Side-chain choices in an antibody against a lipoyl-binding domain-containing protein

The target, a lipoyl-binding domain-containing protein or one domain of it: MTVKYHVNGLWIEKKDDQIIIGLSEKGQDDAGDIMFANLMIDSDYLEAGDTLIGVEGAKAVTDFTTPFAGNVLAIHEAIEEDFDLLNSTDRADNWIVKLRPKDTSLFSQLLDKPFPSEDSVG

The starting antibody Fv: VH: EVQLVQSGAEVKKPGASVKVSCKASGYTFTSSFIHWVRQAPGQGLEWIGGIFPGHGKTVYRRKFQGRVTMTADTSTSTVYMELSSLRSEDTAVYYCARYDRLTGGLVWGQGTLVTVSS VL: DVQVTQSPSSLSASVGDRVTITCRSSQSLTGIYGKNRFSWYLHKPGKAPQLLIYEVSNRASGVPDRFSGSGSGTDFTLTISSLQPEDFATYYCMQSFGLQKTFGQGTKVEIK

Predicted structure:
Amino acid sequence: MTVKYHVNGLWIEKKDDQIIIGLSEKGQDDAGDIMFANLMIDSDYLEAGDTLIGVEGAKAVTDFTTPFAGNVLAIHEAIEEDFDLLNSTDRADNWIVKLRPKDTSLFSQLLDKPFPSEDSVG
Amino acid sequence: EVQLVQSGAEVKKPGASVKVSCKASGYTFTSSFIHWVRQAPGQGLEWIGGIFPGHGKTVYRRKFQGRVTMTADTSTSTVYMELSSLRSEDTAVYYCARYDRLTGGLVWGQGTLVTVSS
Amino acid sequence: DVQVTQSPSSLSASVGDRVTITCRSSQSLTGIYGKNRFSWYLHKPGKAPQLLIYEVSNRASGVPDRFSGSGSGTDFTLTISSLQPEDFATYYCMQSFGLQKTFGQGTKVEIK
Repeated sequence: MTVKYHVNGLWIEKKDDQIIIGLSEKGQDDAGDIMFANLMIDSDYLEAGDTLIGVEGAKAVTDFTTPFAGNVLAIHEAIEEDFDLLNSTDRADNWIVKLRPKDTSLFSQLLDKPFPSEDSVG
Repeated sequence: EVQLVQSGAEVKKPGASVKVSCKASGYTFTSSFIHWVRQAPGQGLEWIGGIFPGHGKTVYRRKFQGRVTMTADTSTSTVYMELSSLRSEDTAVYYCARYDRLTGGLVWGQGTLVTVSS
Repeated sequence: DVQVTQSPSSLSASVGDRVTITCRSSQSLTGIYGKNRFSWYLHKPGKAPQLLIYEVSNRASGVPDRFSGSGSGTDFTLTISSLQPEDFATYYCMQSFGLQKTFGQGTKVEIK
């Protein structure tokens, strides 16, 4: 039940042997008010860097890629119908995919807050 | 694969309510909307609304607002549509349908005939 | 709200005829990712509607190649190149935009 954040605009929750990936506050801010979304998960397995979802927002058209490889356990299919789920601040609304990852070592390197600090040195 | 199996035909009098069930299988029930669509005799297909079983969020076409209630039971993977204050014009075949993200189309249940007669 | 107008409302045809059905959407709903959730259904009495064409022009699994879809912007066409006995049915187009599902009025294809 630990939630961390990727700089590309995703939140990642680790629970047992699973992770859940969703659209973070930074991802929402980068895109602006989201008006279109397309899920781009068409396989039961993802490699790191594979595209999860493309969104068309008021500020930008943004592709979000997975930082983790793994088996796809669930996809939030309702997003392609209810785009406003991605504008919600509730993680129960804005989650995208659940994975069983091959390797979670990257998780410890993720951010504790949705926005990177300008004073942070990586 | 994906299957939607609906409850049987109903005969109702004007002013009554009807509750139609739709049992889903072959996909993650809580991760997509189920829509309801009806067809009155000699008429086209008419969208009624939909429910997202994960949160119970509903959307109803304005025409049906106040008379329709959709609910979901995640323990049985079943959605329900209840239509109240029935009139003869509500006689129709009622379909549940799941949105298929791969095609952007609907996967339909077999339909439930609801007859409202005095 | 998106509105969809379908024509004709009915037609009579013989086996082997080429049949064309059109739909017009009140607005173009193609996003930057290029997907238009415009689909066509075949509906026979007592049966569930059957998906024929999705995303404007793609045939659904098991649908014969005599069925084709085309269109862009707001104008969409279903074509049956050589009508077969099993093709006598009512056809509907559907525009999906977010949660809203909008059907055309239907086209009844009858044997001549």

All structures and binding outcomes here come from computed models of the complex, not from measurements. Antibody residues carry H: or L: for the heavy or light chain and are numbered sequentially along each; target residues have no prefix.

The site has two parts. An acidic, largely helical stretch containing Glu77, Glu80, Glu81 and Asp82 faces the heavy-chain loops and part of the light chain. Beside it, strands bearing Phe36, Asn38, Val55 and Val61 meet the light chain's first and third loops. Each step mutates the working design, the best variant so far.

The first step combines H:K57R with L:L99A, and predicted affinity is about unchanged. Arginine keeps lysine's salt bridge to Asp82. Alanine loses leucine's packing against Glu81 and Asp82 but retains the main-chain hydrogen bond to Glu81, which needs no particular side chain. Neither mutation is kept.

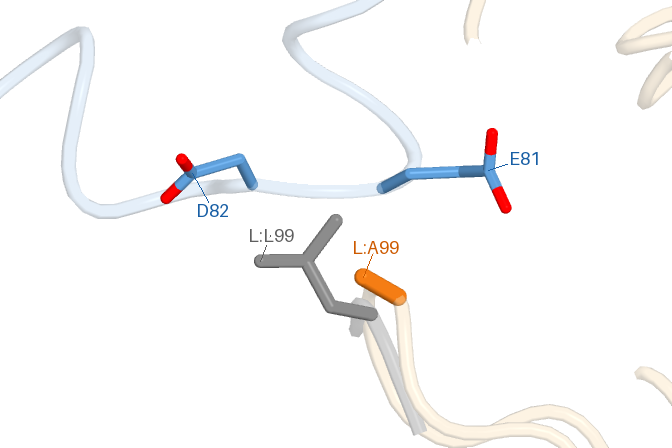
L:L99A beside Glu81 and Asp82, with the old side chain gray, the new one orange and target residues blue. Throughout, dashed lines are the polar contacts of just the one model drawn; the description keeps to bonds found in a majority of the models.

With H:Y99E, predicted affinity falls sharply. The tyrosine, in the third heavy loop, lies against Glu81, whereas the variant cannot be placed reliably. Repulsion between the new carboxylate and the acidic helix is a likely cause, and tyrosine stays.

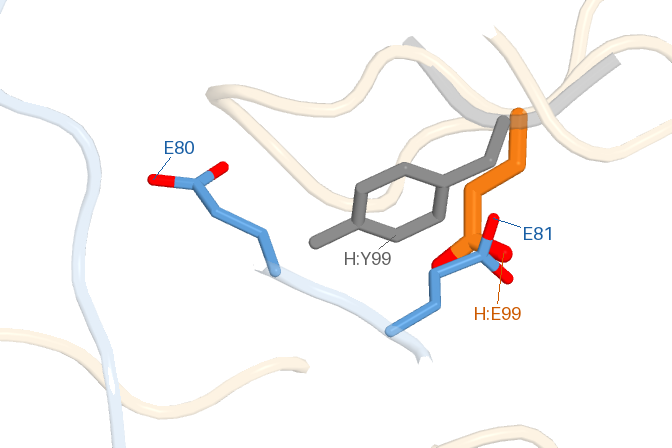
H:Y99E near Glu80 and Glu81, laid onto the earlier design's pose.

H:S31T, in the first heavy loop, leaves predicted affinity much the same and is not adopted. Threonine loses serine's hydrogen bond to the Ile75 backbone, but still touches Trp95 and pairs its main chain with Glu77 and Ala78. The Ile75 bond therefore seems dispensable.

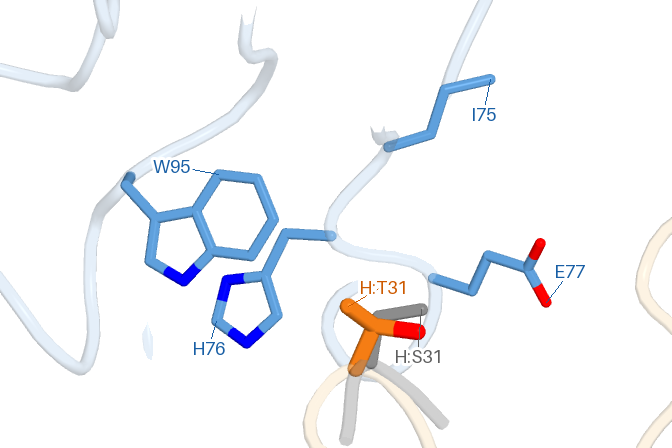
H:S31T with Ile75, His76, Glu77 and Trp95.

Next, L:I32F is computed to be neutral. Both side chains rest against Glu56 and Val61 on the strands, and the variant adds a backbone hydrogen bond to Glu56. There appears to be room for a ring but little reward for it, so isoleucine remains.

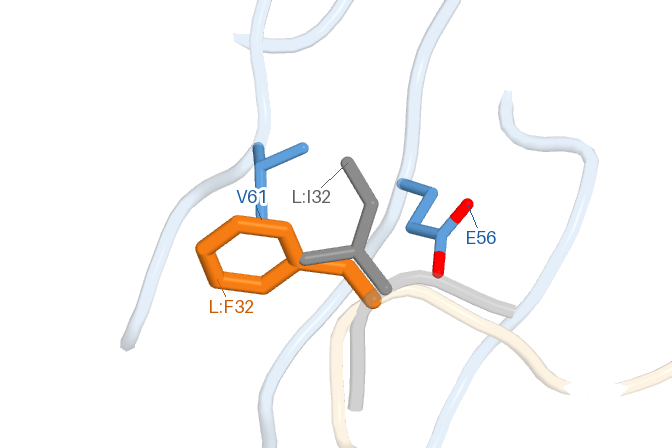
L:I32F beside Glu56 and Val61.

Pairing H:R101Y with L:K101N gives a far poorer predicted binder, which is discarded. In the working design, H:Arg101 contacts Leu39 and Glu77 and hydrogen-bonds to the Ile41 backbone, while L:Lys101 forms a salt bridge with Glu81. The variant's placement is uncertain. Removing positive charges from an acidic interface plausibly hurts, though neither mutation can be blamed individually.

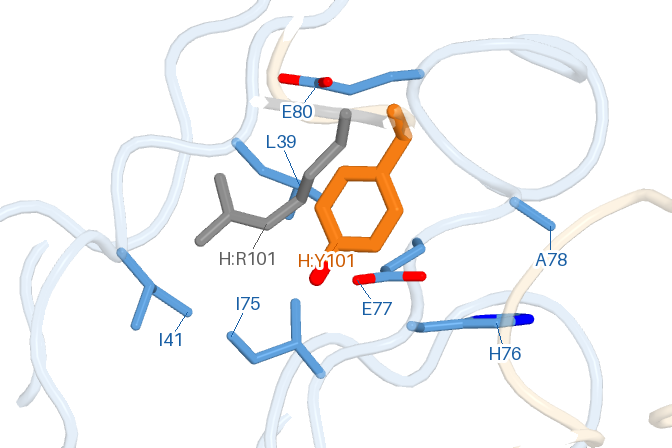
H:R101Y laid onto the earlier design's pose, near Leu39, Ile41, Glu77 and Glu80.

With H:F52I, in the second heavy loop, predicted affinity rises. Phenylalanine contacts His76 and Ala78; isoleucine keeps Ala78 and exchanges His76 for Leu85. A branched aliphatic side chain may fit this alanine and leucine patch better than a flat ring does. Elsewhere, L:Tyr33 gains contact with Ala37. This variant becomes the working design.

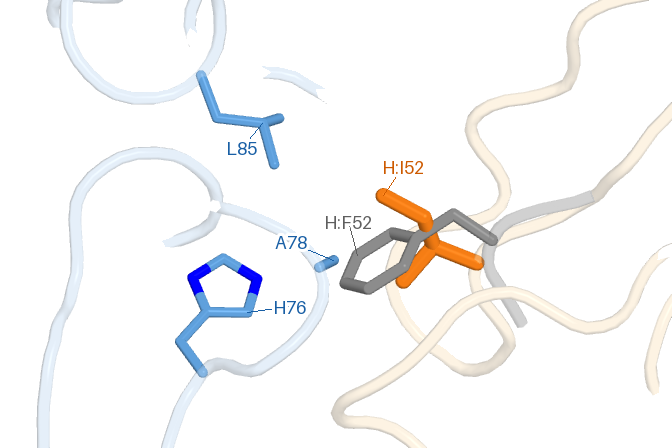
H:F52I among His76, Ala78 and Leu85.

In the same loop, H:K57Y is computed to be unfavorable. Lysine forms a salt bridge with Asp82, which a neutral tyrosine cannot replace. That loss is the probable cause, although the variant's model is too uncertain to supply contacts. Lysine is retained.

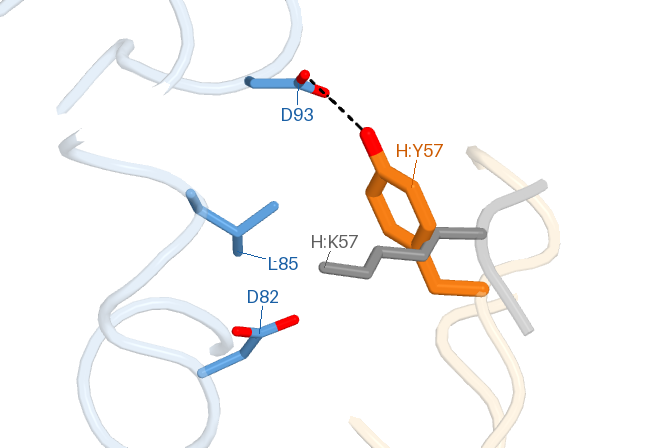
H:K57Y with Asp82, Leu85 and Asp93.

Combining H:H55T with L:I32F leaves predicted affinity about level. Histidine touches Ala92 and hydrogen-bonds to Asp93, while the shorter threonine hardly reaches either. Phenylalanine again covers Glu56 and Val61, this time without the backbone hydrogen bond that isoleucine now makes. L:Tyr33 trades its Ala37 and Val61 contacts for a bond to the Val55 backbone. The histidine's contacts look expendable, but the pair is not adopted.

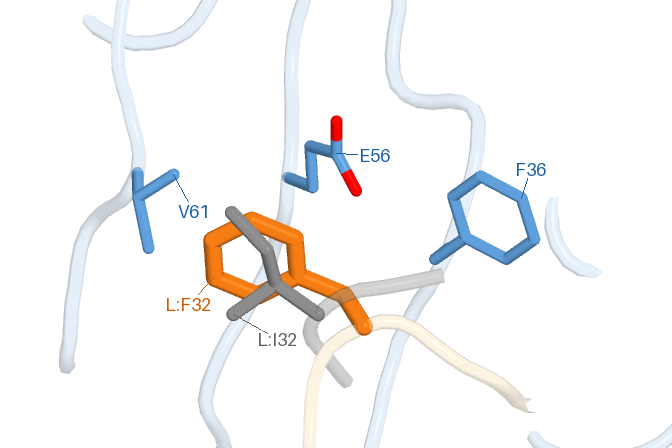
L:I32F with Phe36, Glu56 and Val61.

The next step makes H:S32D and H:F33P together, and predicted affinity is much lower. Serine only grazes Glu77 and Ala78, but phenylalanine lies across Ala78, Glu81 and Asp82. No dependable arrangement emerges for the variant. Aspartate may be repelled by the acidic helix, and proline removes the aromatic ring and may distort the loop. Either could account for the result, and both are dropped.

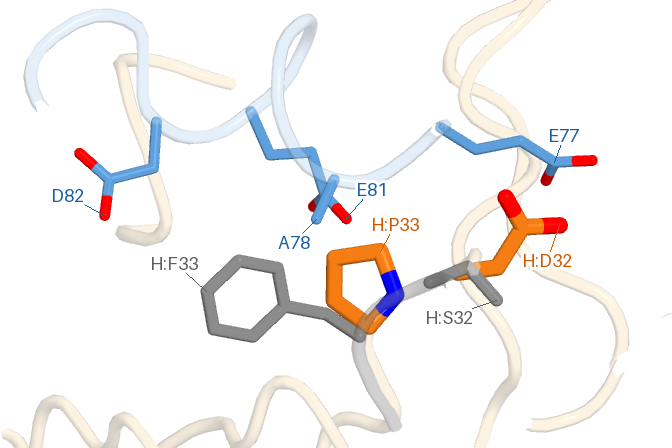
H:S32D and H:F33P laid onto the earlier design's pose, beside Glu77, Ala78, Glu81 and Asp82.

H:H55I together with H:Y99R yields a better predicted binder. Arginine preserves tyrosine's contact with Glu81 and adds a salt bridge to Glu80. Isoleucine gives up the Asp93 hydrogen bond and only skims the target, while the light chain loses its Ala37 contact and its backbone bond to Glu56. The new charge pair is the likelier source of the gain, given how glutamate fares at H:99, but this step does not isolate it. Both mutations enter the working design.

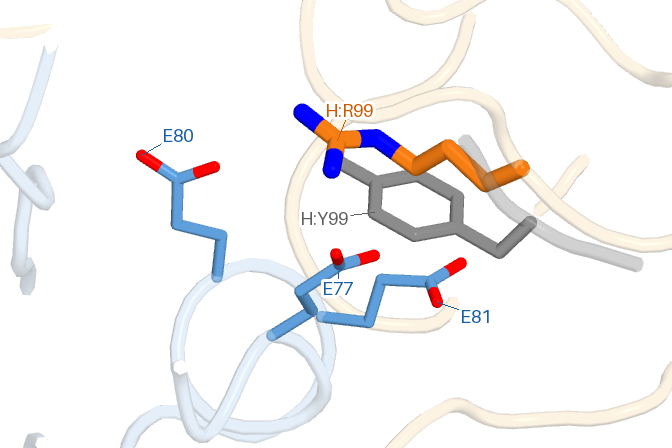
H:Y99R with Glu77, Glu80 and Glu81.

In the first light loop, L:Y33W makes little difference to predicted affinity. Tryptophan keeps the contacts with Asn38, Met40 and Gly54 and adds Phe36, but loses tyrosine's hydrogen bonds to Asp63 and the Val55 backbone. Extra aromatic surface may offset those bonds. Tyrosine stays.

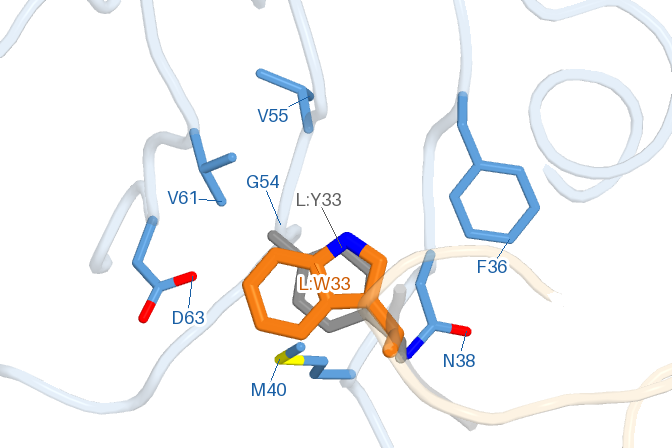
L:Y33W among Phe36, Asn38, Met40, Gly54, Val55, Val61 and Asp63.

With H:S31R, predicted affinity falls, so serine is kept. Main-chain pairing with Glu77 and Ala78 survives, as does the Trp95 contact, but arginine touches Ala74 in place of His76 and loses the Ile75 bond. Threonine loses that bond without penalty, and this variant even gains contacts elsewhere, so the contacts do not explain the result. Perhaps a long, charged side chain is hard to accommodate where the backbones meet.

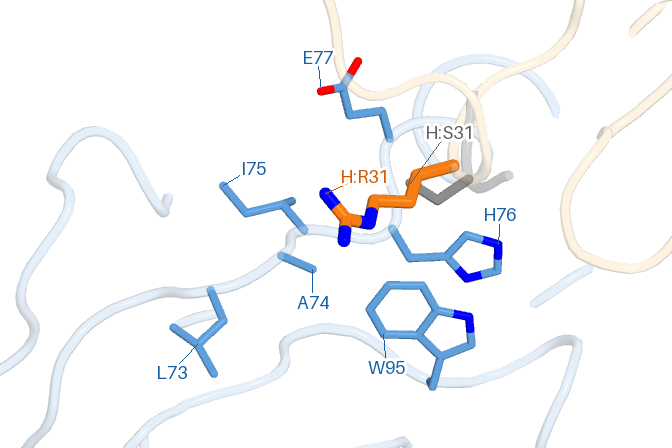
H:S31R near Ala74, Ile75, His76, Evidently Glu77 and Trp95.

H:R99H with L:Y33L is computed to be unfavorable. Histidine still touches Glu81 but lacks the salt bridge to Glu80. Leucine contacts Gly54, Val55, Glu56 and Val61, giving up Asn38, Met40 and tyrosine's hydrogen bonds. H:Arg101 also loses a bond to the Leu39 backbone. The cost could come from the lost charge, the lost tyrosine ring or both, and neither mutation is carried forward.

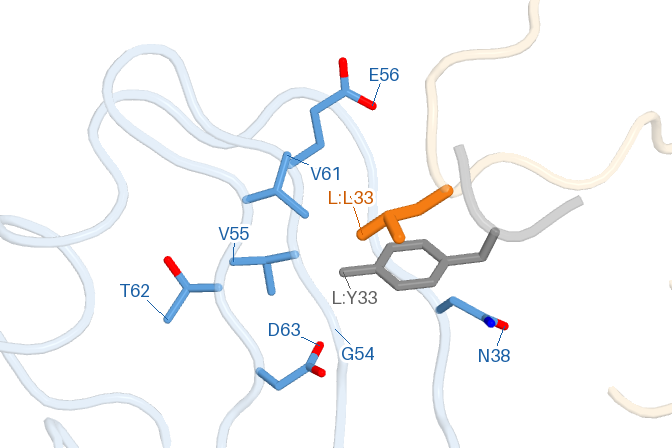
L:Y33L with Asn38, Gly54, Val55, Glu56, Val61 and Asp63.

When H:S31N is paired with L:L99V, predicted affinity is higher. Asparagine keeps serine's hydrogen bonds and its Trp95 contact, losing only His76. Valine retains the main-chain bond to Glu81, while its side chain leans on Asp82 instead of Glu81. These small shifts do not clearly explain the gain or show which mutation provides it. Both join the working design.

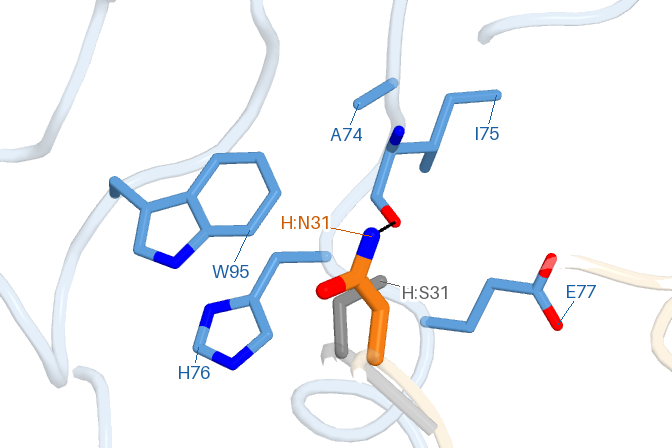
H:S31N beside Ala74, Ile75, His76, Glu77 and Trp95.

On its own, H:K57R leaves predicted affinity essentially unchanged. Arginine maintains the Asp82 salt bridge and also reaches Leu85. Set against the tyrosine result, this suggests that positive charge matters more here than which residue supplies it. Lysine remains.

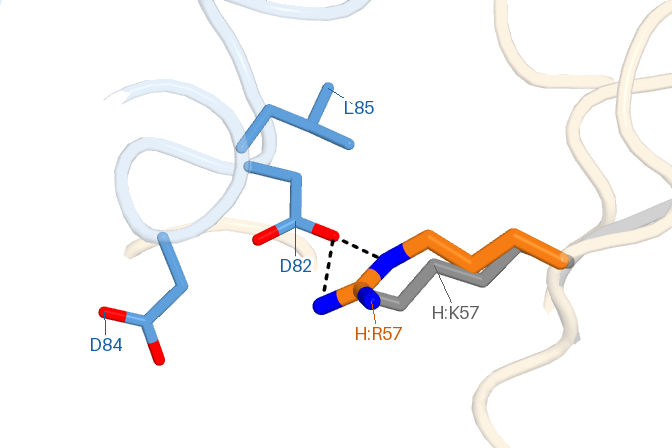
H:K57R with Asp82, Asp84 and Leu85.

L:I32L gives a comparable predicted binder and is not adopted. Isoleucine touches Val61 and makes a backbone hydrogen bond to Glu56; leucine loses that bond but spreads over Phe36, Gly54, Val55, Glu56 and Val61. Other light-chain residues gain contacts with Phe36 and Phe83, while L:Tyr33 loses Asn38. Broader contact need not raise predicted affinity.

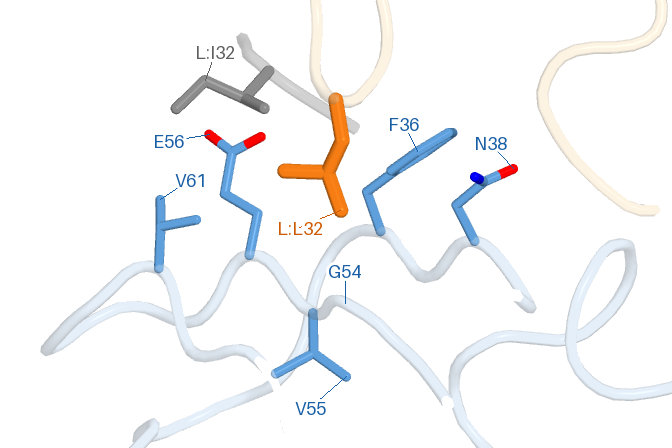
L:I32L among Phe36, Asn38, Gly54, Val55, Glu56 and Val61.

The best design overall carries H:S31N, H:F52I, H:H55I, H:Y99R and L:L99V, and its predicted affinity is far higher than that of the start. Its sequence is: VH: EVQLVQSGAEVKKPGASVKVSCKASGYTFTNSFIHWVRQAPGQGLEWIGGIIPGIGKTVYRRKFQGRVTMTADTSTSTVYMELSSLRSEDTAVYYCARRDRLTGGLVWGQGTLVTVSS VL: DVQVTQSPSSLSASVGDRVTITCRSSQSLTGIYGKNRFSWYLHKPGKAPQLLIYEVSNRASGVPDRFSGSGSGTDFTLTISSLQPEDFATYYCMQSFGVQKTFGQGTKVEIK

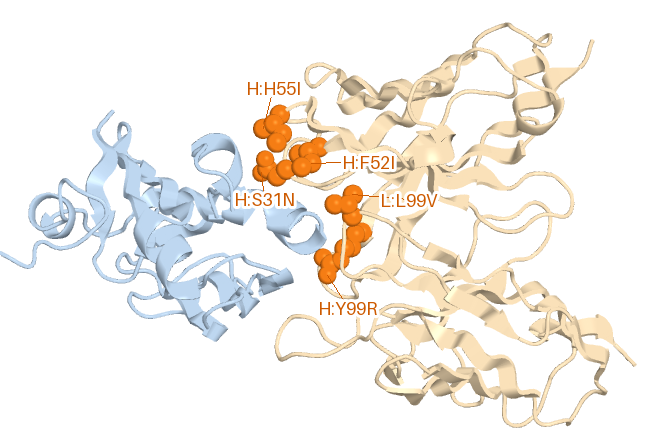
The whole final complex, with the target pale blue, the antibody pale orange and side chains that differ from the start as orange spheres.

Above all, the predictions favor positive side chains placed against the target's acidic stretch. H:Arg98 pairs with Glu77, H:Arg99 and H:Arg101 with Glu80, L:Lys101 with Glu81, and lysine or arginine at H:57 with Asp82. Around these charges, the favored design has a ring at H:33, a branched aliphatic residue at H:52 against Ala78 and Leu85, and a small polar residue at H:31, where the backbones pair. Over the strands, tyrosine or tryptophan suits L:33, while L:32 accepts several hydrophobic residues. H:55 and L:99 also seem tolerant, though they change only in paired mutations.

The predictions argue against an acid at H:99, tyrosine in place of the charge at H:57, and arginine at H:31, which shows that positive charge is not welcome everywhere. Less certainly, because the mutations come in pairs, they disfavor aspartate and proline in the first heavy loop, removing the charges at H:101 and L:101, and losing the ring at L:33 along with the charge at H:99.